# Side-chain swaps in an antibody Fv against PyrR

The target was the bifunctional pyr operon transcriptional regulator/uracil phosphoribosyltransferase PyrR from Verrucomicrobiota.

Target sequence: MTTAQPPSHEEIAEAINRLVLDLAEAYSESENVVVIAIARGGVELGKRISSALGDKLGREIPCGVVDISFHRDDISSNPVPHIQTFANLPFDVEEKTVILVDDVIFSGRSVRAALNEIFDQGRPKKVSLAVLIDRGGRSLPIQADFTGMTLKLASNELIKVYLDDSSSSEDSVSITS

Starting Fv: VH: QVQLVQSGAELKKPGSSVKVSCKASGYTFTLHVMNWVKQAPGQGLEWIGRIFPLDGVIHYNQDFKDKATLTVDKSTNTAYMELSSLRSEDTAVYYCARGENMYADDWGQGTLVTVSS VL: DIQMTQSPSTLSASVGDRVTITCKASENIEISLSWYQQKPGKAPKLLIYGASTLQTGVPSRFSGSGSGTDFTLTISSLQPDDFATYYCGQYLVVPLTFGQGTKVEVK

Binder residues carry H: or L: for the heavy or light chain, and residues without a prefix belong to the target. Numbering is sequential along each chain. All structures were computed models and all outcomes were predictions drawn from them, with nothing measured.

The site comprised a helix carrying S51, A52, D55 and K56, the following loop from G58 to P62, and a second helical stretch bearing N17, V20 and L21. At the start, CDR-H1 and CDR-H2 lay against the helices, CDR-H3 reached from S51 into the loop, and the light chain met E60.

## Mutant 1: H:M102Q + L:V93R

H:M102Q + L:V93R outperformed the starting design in silico, and both swaps were carried forward. In CDR-H3, methionine had rested against G54, G58, R59 and E60, with a backbone hydrogen bond to D55. Glutamine kept that bond and most of the packing, and added a hydrogen bond to the G58 backbone. In CDR-L3, valine had grazed G58, while arginine grazed G58 and R59. This mutant alone could not divide the credit.

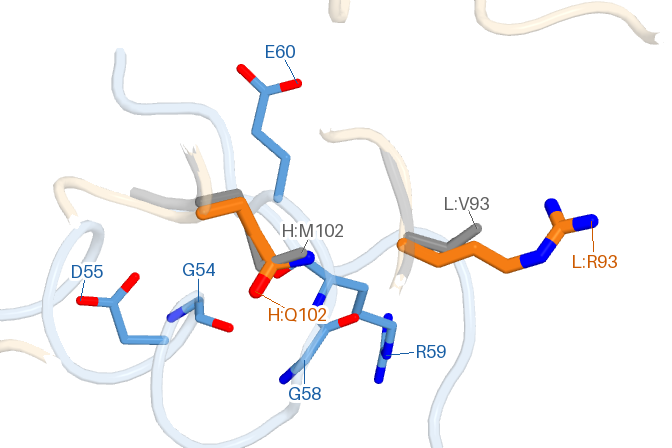
H:M102Q + L:V93R, with old side chains in gray, new ones in orange and target residues G54, D55, G58, R59 and E60 in blue. Only one of the repeated predictions is pictured each time, with dashes for its possible hydrogen bonds; the description keeps to bonds found in a majority of the models.

## Mutant 2: H:V57S

With H:V57S, the modelled interaction got stronger, making this the best design so far. The CDR-H2 valine had only brushed K56, whereas serine hydrogen-bonded to it. A small hydroxyl group probably suited the charged lysine better than a hydrocarbon did.

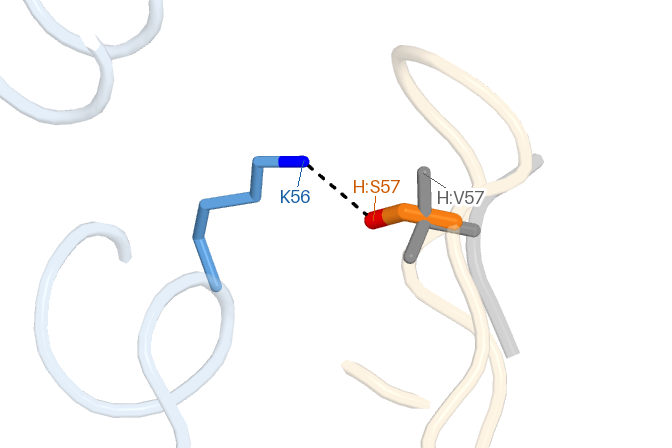
H:V57S beside target K56.

## Mutant 3: H:V33Y + H:E100N

H:V33Y + H:E100N ranked far worse than the best design so far and was dropped. H:V33 had packed against D55 and bonded to it through the backbone, while H:E100 had hydrogen-bonded to S51. The mutant could not be placed reliably on the target. Tyrosine may have crowded D55, but either swap could have been responsible.

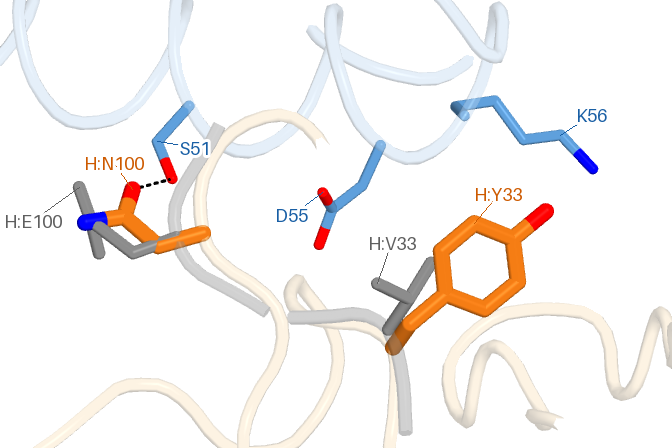
H:V33Y + H:E100N with target S51, D55 and K56.

## Mutant 4: H:H59R + H:N101R

The pair H:H59R + H:N101R was predicted to be strongly deleterious and was discarded. H:H59 had only skimmed K56, L57 and G58. H:N101 had been much more involved, bonding through its backbone to S51 and D55 and also to the backbone of I61. No trustworthy pose emerged. A long arginine plausibly did not fit the asparagine's niche, although that swap was not isolated.

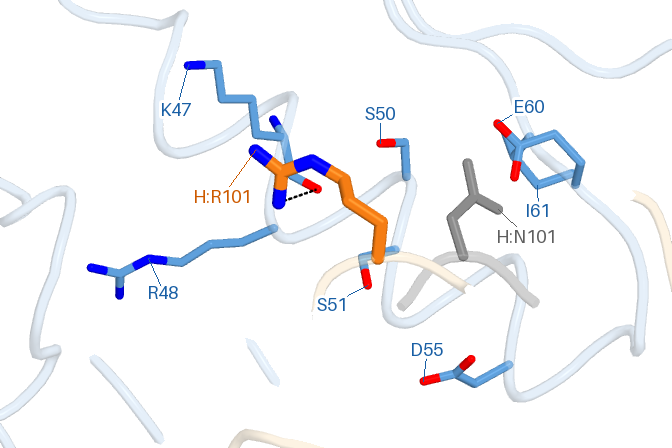
H:N101R among target K47, R48, S50, S51, D55, E60 and I61.

## Mutant 5: H:T30V + H:L31F

By the score, H:T30V + H:L31F was far inferior, so neither swap stayed. Threonine's faint touch on N17 disappeared with valine. Leucine had sat against V20 and A52, but phenylalanine lay on A13, I16 and S168 instead. Elsewhere, D55 lost its bond from H:V33 and its packing with H:F52, and H:D55 stopped packing against K56. This suggested a shift that spread beyond CDR-H1.

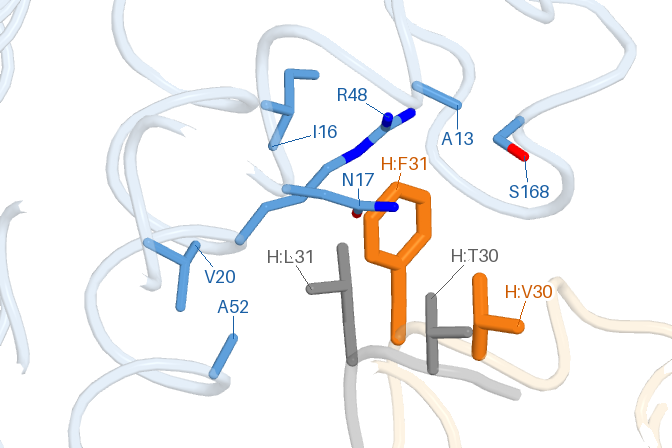
H:T30V + H:L31F with target A13, I16, N17, V20, R48, A52 and S168.

## Mutant 6: H:E100T + H:N101G

H:E100T + H:N101G underperformed by a wide margin in silico and was set aside. Between them, the original CDR-H3 residues had hydrogen-bonded to S51, D55 and I61. The new complex was too uncertain to read contacts from. Glycine removes a side chain and loosens the backbone, which may have unsettled the loop, but threonine's share was unknown.

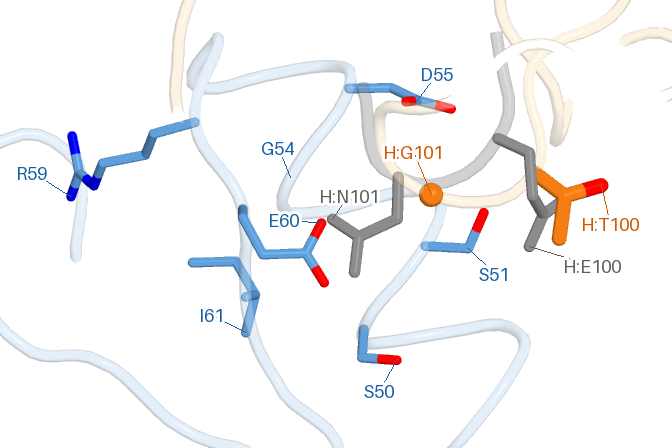
H:E100T + H:N101G with target residues including S51, D55, E60 and I61.

## Mutant 7: H:L54H + L:L92Y

The modelled interaction became much weaker with H:L54H + L:L92Y, and the pair was rejected. H:L54 had leaned on N17 and L21, and L:L92 had shared a backbone-to-backbone hydrogen bond with E60. The prediction settled on no dependable arrangement. A more polar histidine against L21, or a bulky tyrosine near the target loop, could have caused the drop.

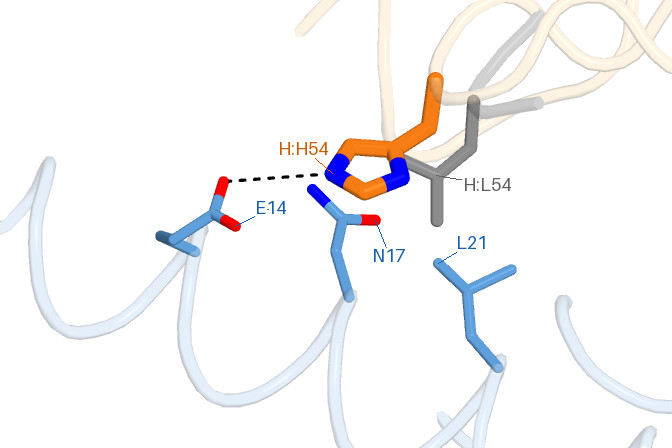
H:L54H near target E14, N17 and L21.

## Mutant 8: H:Q102M

The reversion H:Q102M ranked worse, so glutamine stayed. Methionine preserved the packing and the backbone bond to D55, but lacked the hydrogen bonds that glutamine by then made to the G58 and R59 backbone. H:N101 also lost its packing against E60. Because L:R93 was still present, this comparison showed that glutamine helped in its own right, probably by pairing its amide with the loop's exposed backbone.

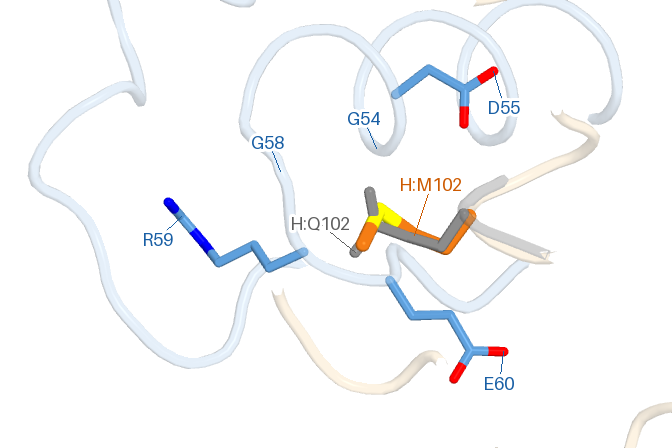
H:Q102M with target G54, D55, G58, R59 and E60.

## Mutant 9: H:H59W

H:H59W was predicted to be roughly neutral and was not adopted. Tryptophan packed against K56, where histidine had made only glancing contact, but a salt bridge between H:R50 and D55 was lost. The gain and loss may have cancelled.

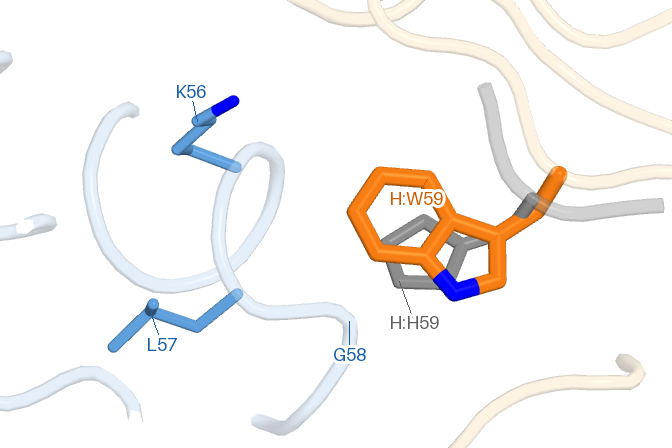
H:H59W beside target K56, L57 and G58.

## Mutant 10: H:D55G

On its own, H:D55G ranked far worse and was discarded. This CDR-H2 aspartate had formed a salt bridge with K56 and packed against both K56 and L21. With glycine, the Fv had no reliable placement. Losing the charge pair was a likely cause, perhaps compounded by extra loop flexibility.

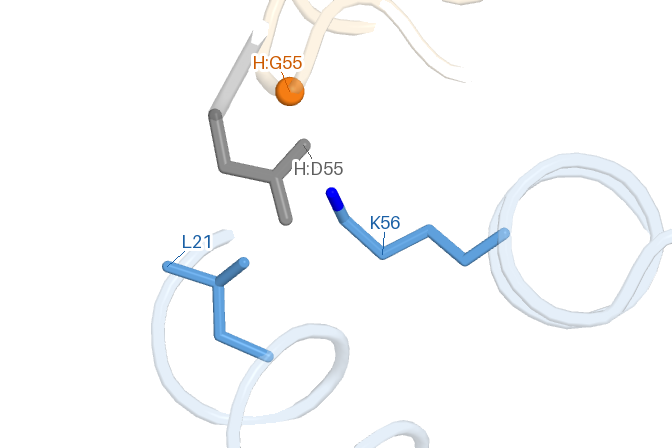
H:D55G with target L21 and K56.

## Mutant 11: H:L31G

H:L31G greatly weakened the modelled interaction, and leucine was retained. Glycine gave up the packing on V20 and A52 and found no lasting contact, while H:V33, H:R50 and H:F52 each lost an interaction with D55. Together with the phenylalanine mutant, this suggested that a medium-sized hydrophobic side chain here helped seat the surrounding residues.

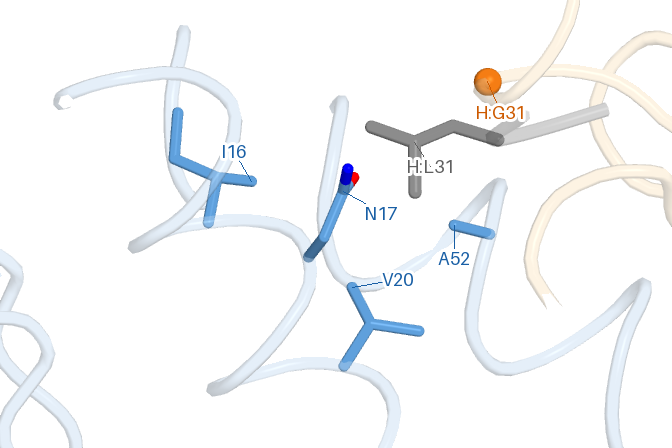
H:L31G facing target I16, N17, V20 and A52.

## Mutant 12: H:N101S

Although chemically conservative, H:N101S was far inferior by the score and was dropped. Serine only brushed S51, D55 and E60, without asparagine's hydrogen bonds. H:L31 also came off V20 and A52, and H:V33 lost its bond to D55. New contacts from H:S57, H:H59 and H:E100 did not compensate. Asparagine's particular length and amide geometry seemed to matter more than polarity alone.

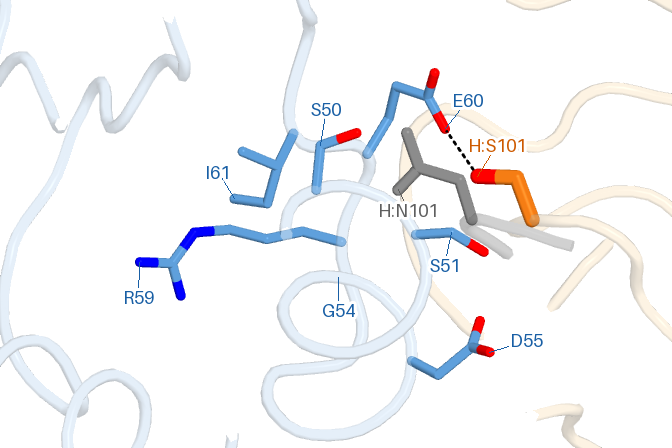
H:N101S with target residues including S51, D55, E60 and I61.

## Mutant 13: H:Q102I

H:Q102I underperformed the best design so far in silico and was not kept. Like methionine, isoleucine covered the same four target residues as glutamine but could not offer side-chain hydrogen bonds to the G58 and R59 backbone. The H:R50 salt bridge to D55 also disappeared. Since mutant 9 had tolerated that loss, the missing amide looked the likelier explanation.

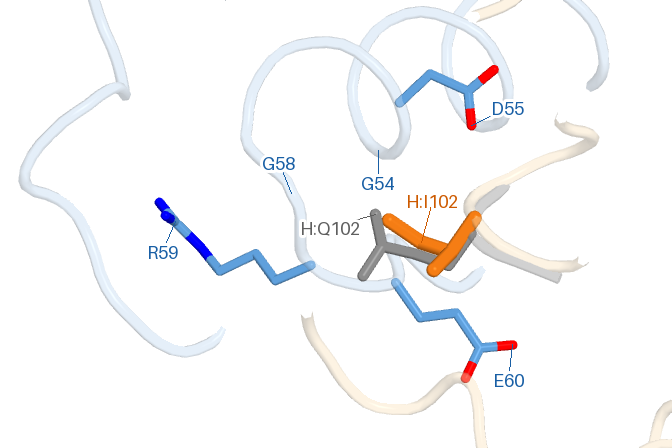
H:Q102I with target G54, D55, G58, R59 and E60.

## Mutant 14: H:S57W

The prediction for H:S57W was strongly deleterious, so serine remained. Tryptophan replaced the hydrogen bond to K56 with packing. The direction agreed with the earlier preference for serine over valine, although this one contact hardly explained the size of the drop.

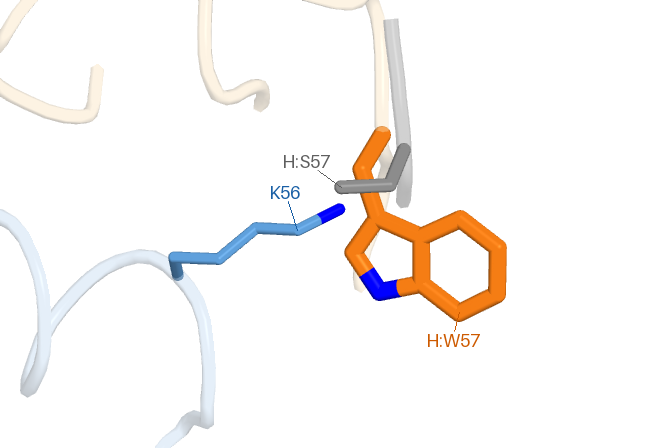
H:S57W next to target K56.

## Mutant 15: H:V33G

H:V33G ranked better and became the best design so far. Glycine surrendered valine's packing on D55 but kept the backbone hydrogen bond, which needs no side chain. Meanwhile, H:H59 gained a hydrogen bond to the K56 backbone and packing against G58. Removing bulk may have let the heavy chain settle more closely, consistent with the poor showing of the pair containing H:V33Y.

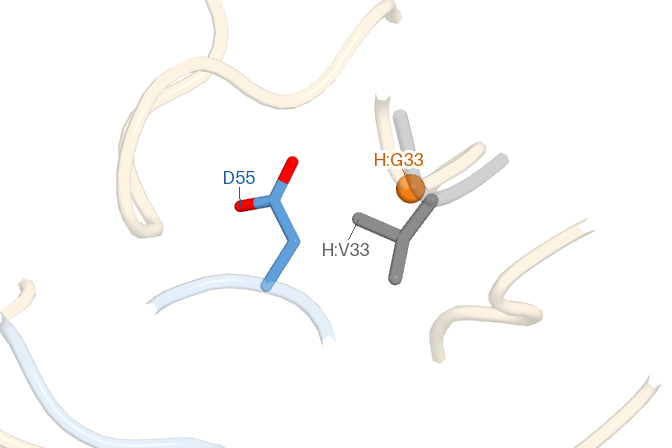
H:V33G beside target D55.

## Mutant 16: H:F52Q

With H:F52Q, the modelled interaction got far weaker, and the swap was rejected. Phenylalanine had spanned V20, A52, D55 and K56, whereas glutamine engaged only D55, albeit with a hydrogen bond. H:L31 moved from V20 and A52 to R48, and H:R50 stopped packing on D55. New hydrogen bonds from H:T28 and H:H59 apparently could not replace the ring's broad nonpolar contact.

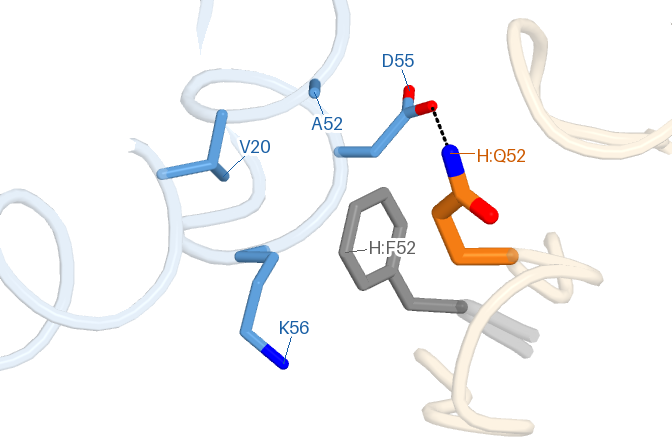
H:F52Q with target V20, A52, D55 and K56.

## The final design

Mutant 15 was the best overall, carrying H:V33G + H:V57S + H:M102Q + L:V93R. It ranked far better than the start, and its interface was predicted with confidence.

Final Fv: VH: QVQLVQSGAELKKPGSSVKVSCKASGYTFTLHGMNWVKQAPGQGLEWIGRIFPLDGSIHYNQDFKDKATLTVDKSTNTAYMELSSLRSEDTAVYYCARGENQYADDWGQGTLVTVSS VL: DIQMTQSPSTLSASVGDRVTITCKASENIEISLSWYQQKPGKAPKLLIYGASTLQTGVPSRFSGSGSGTDFTLTISSLQPDDFATYYCGQYLRVPLTFGQGTKVEVK

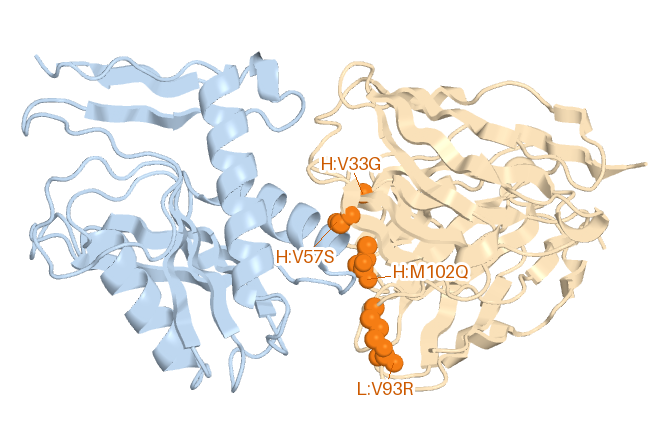
The whole final complex, with the target in pale blue, the binder in pale orange and side chains that differ from the start as orange spheres.

## What this target wants from a binder

On the helices, the predictions favored hydrophobic side chains of fitting size: H:L31 and aromatic H:F52 over V20 and A52, and probably H:L54 against L21. Around K56 they favored acidic H:D55 and small, polar H:S57. At D55, H:G33 supplied a backbone hydrogen bond with minimal bulk.

Along the target loop, they favored amides that bonded to backbone, with H:N101 reaching I61 and H:Q102 reaching G58 and R59. The light chain added contacts from G58 to E60, including L:R93 against R59, although that arginine's benefit was never isolated.

The predictions argued against shortening H:N101, stripping the side chain from H:L31 or H:D55, making H:Q102 hydrophobic, putting a bulky ring at H:S57, or trading the H:F52 ring for a polar group.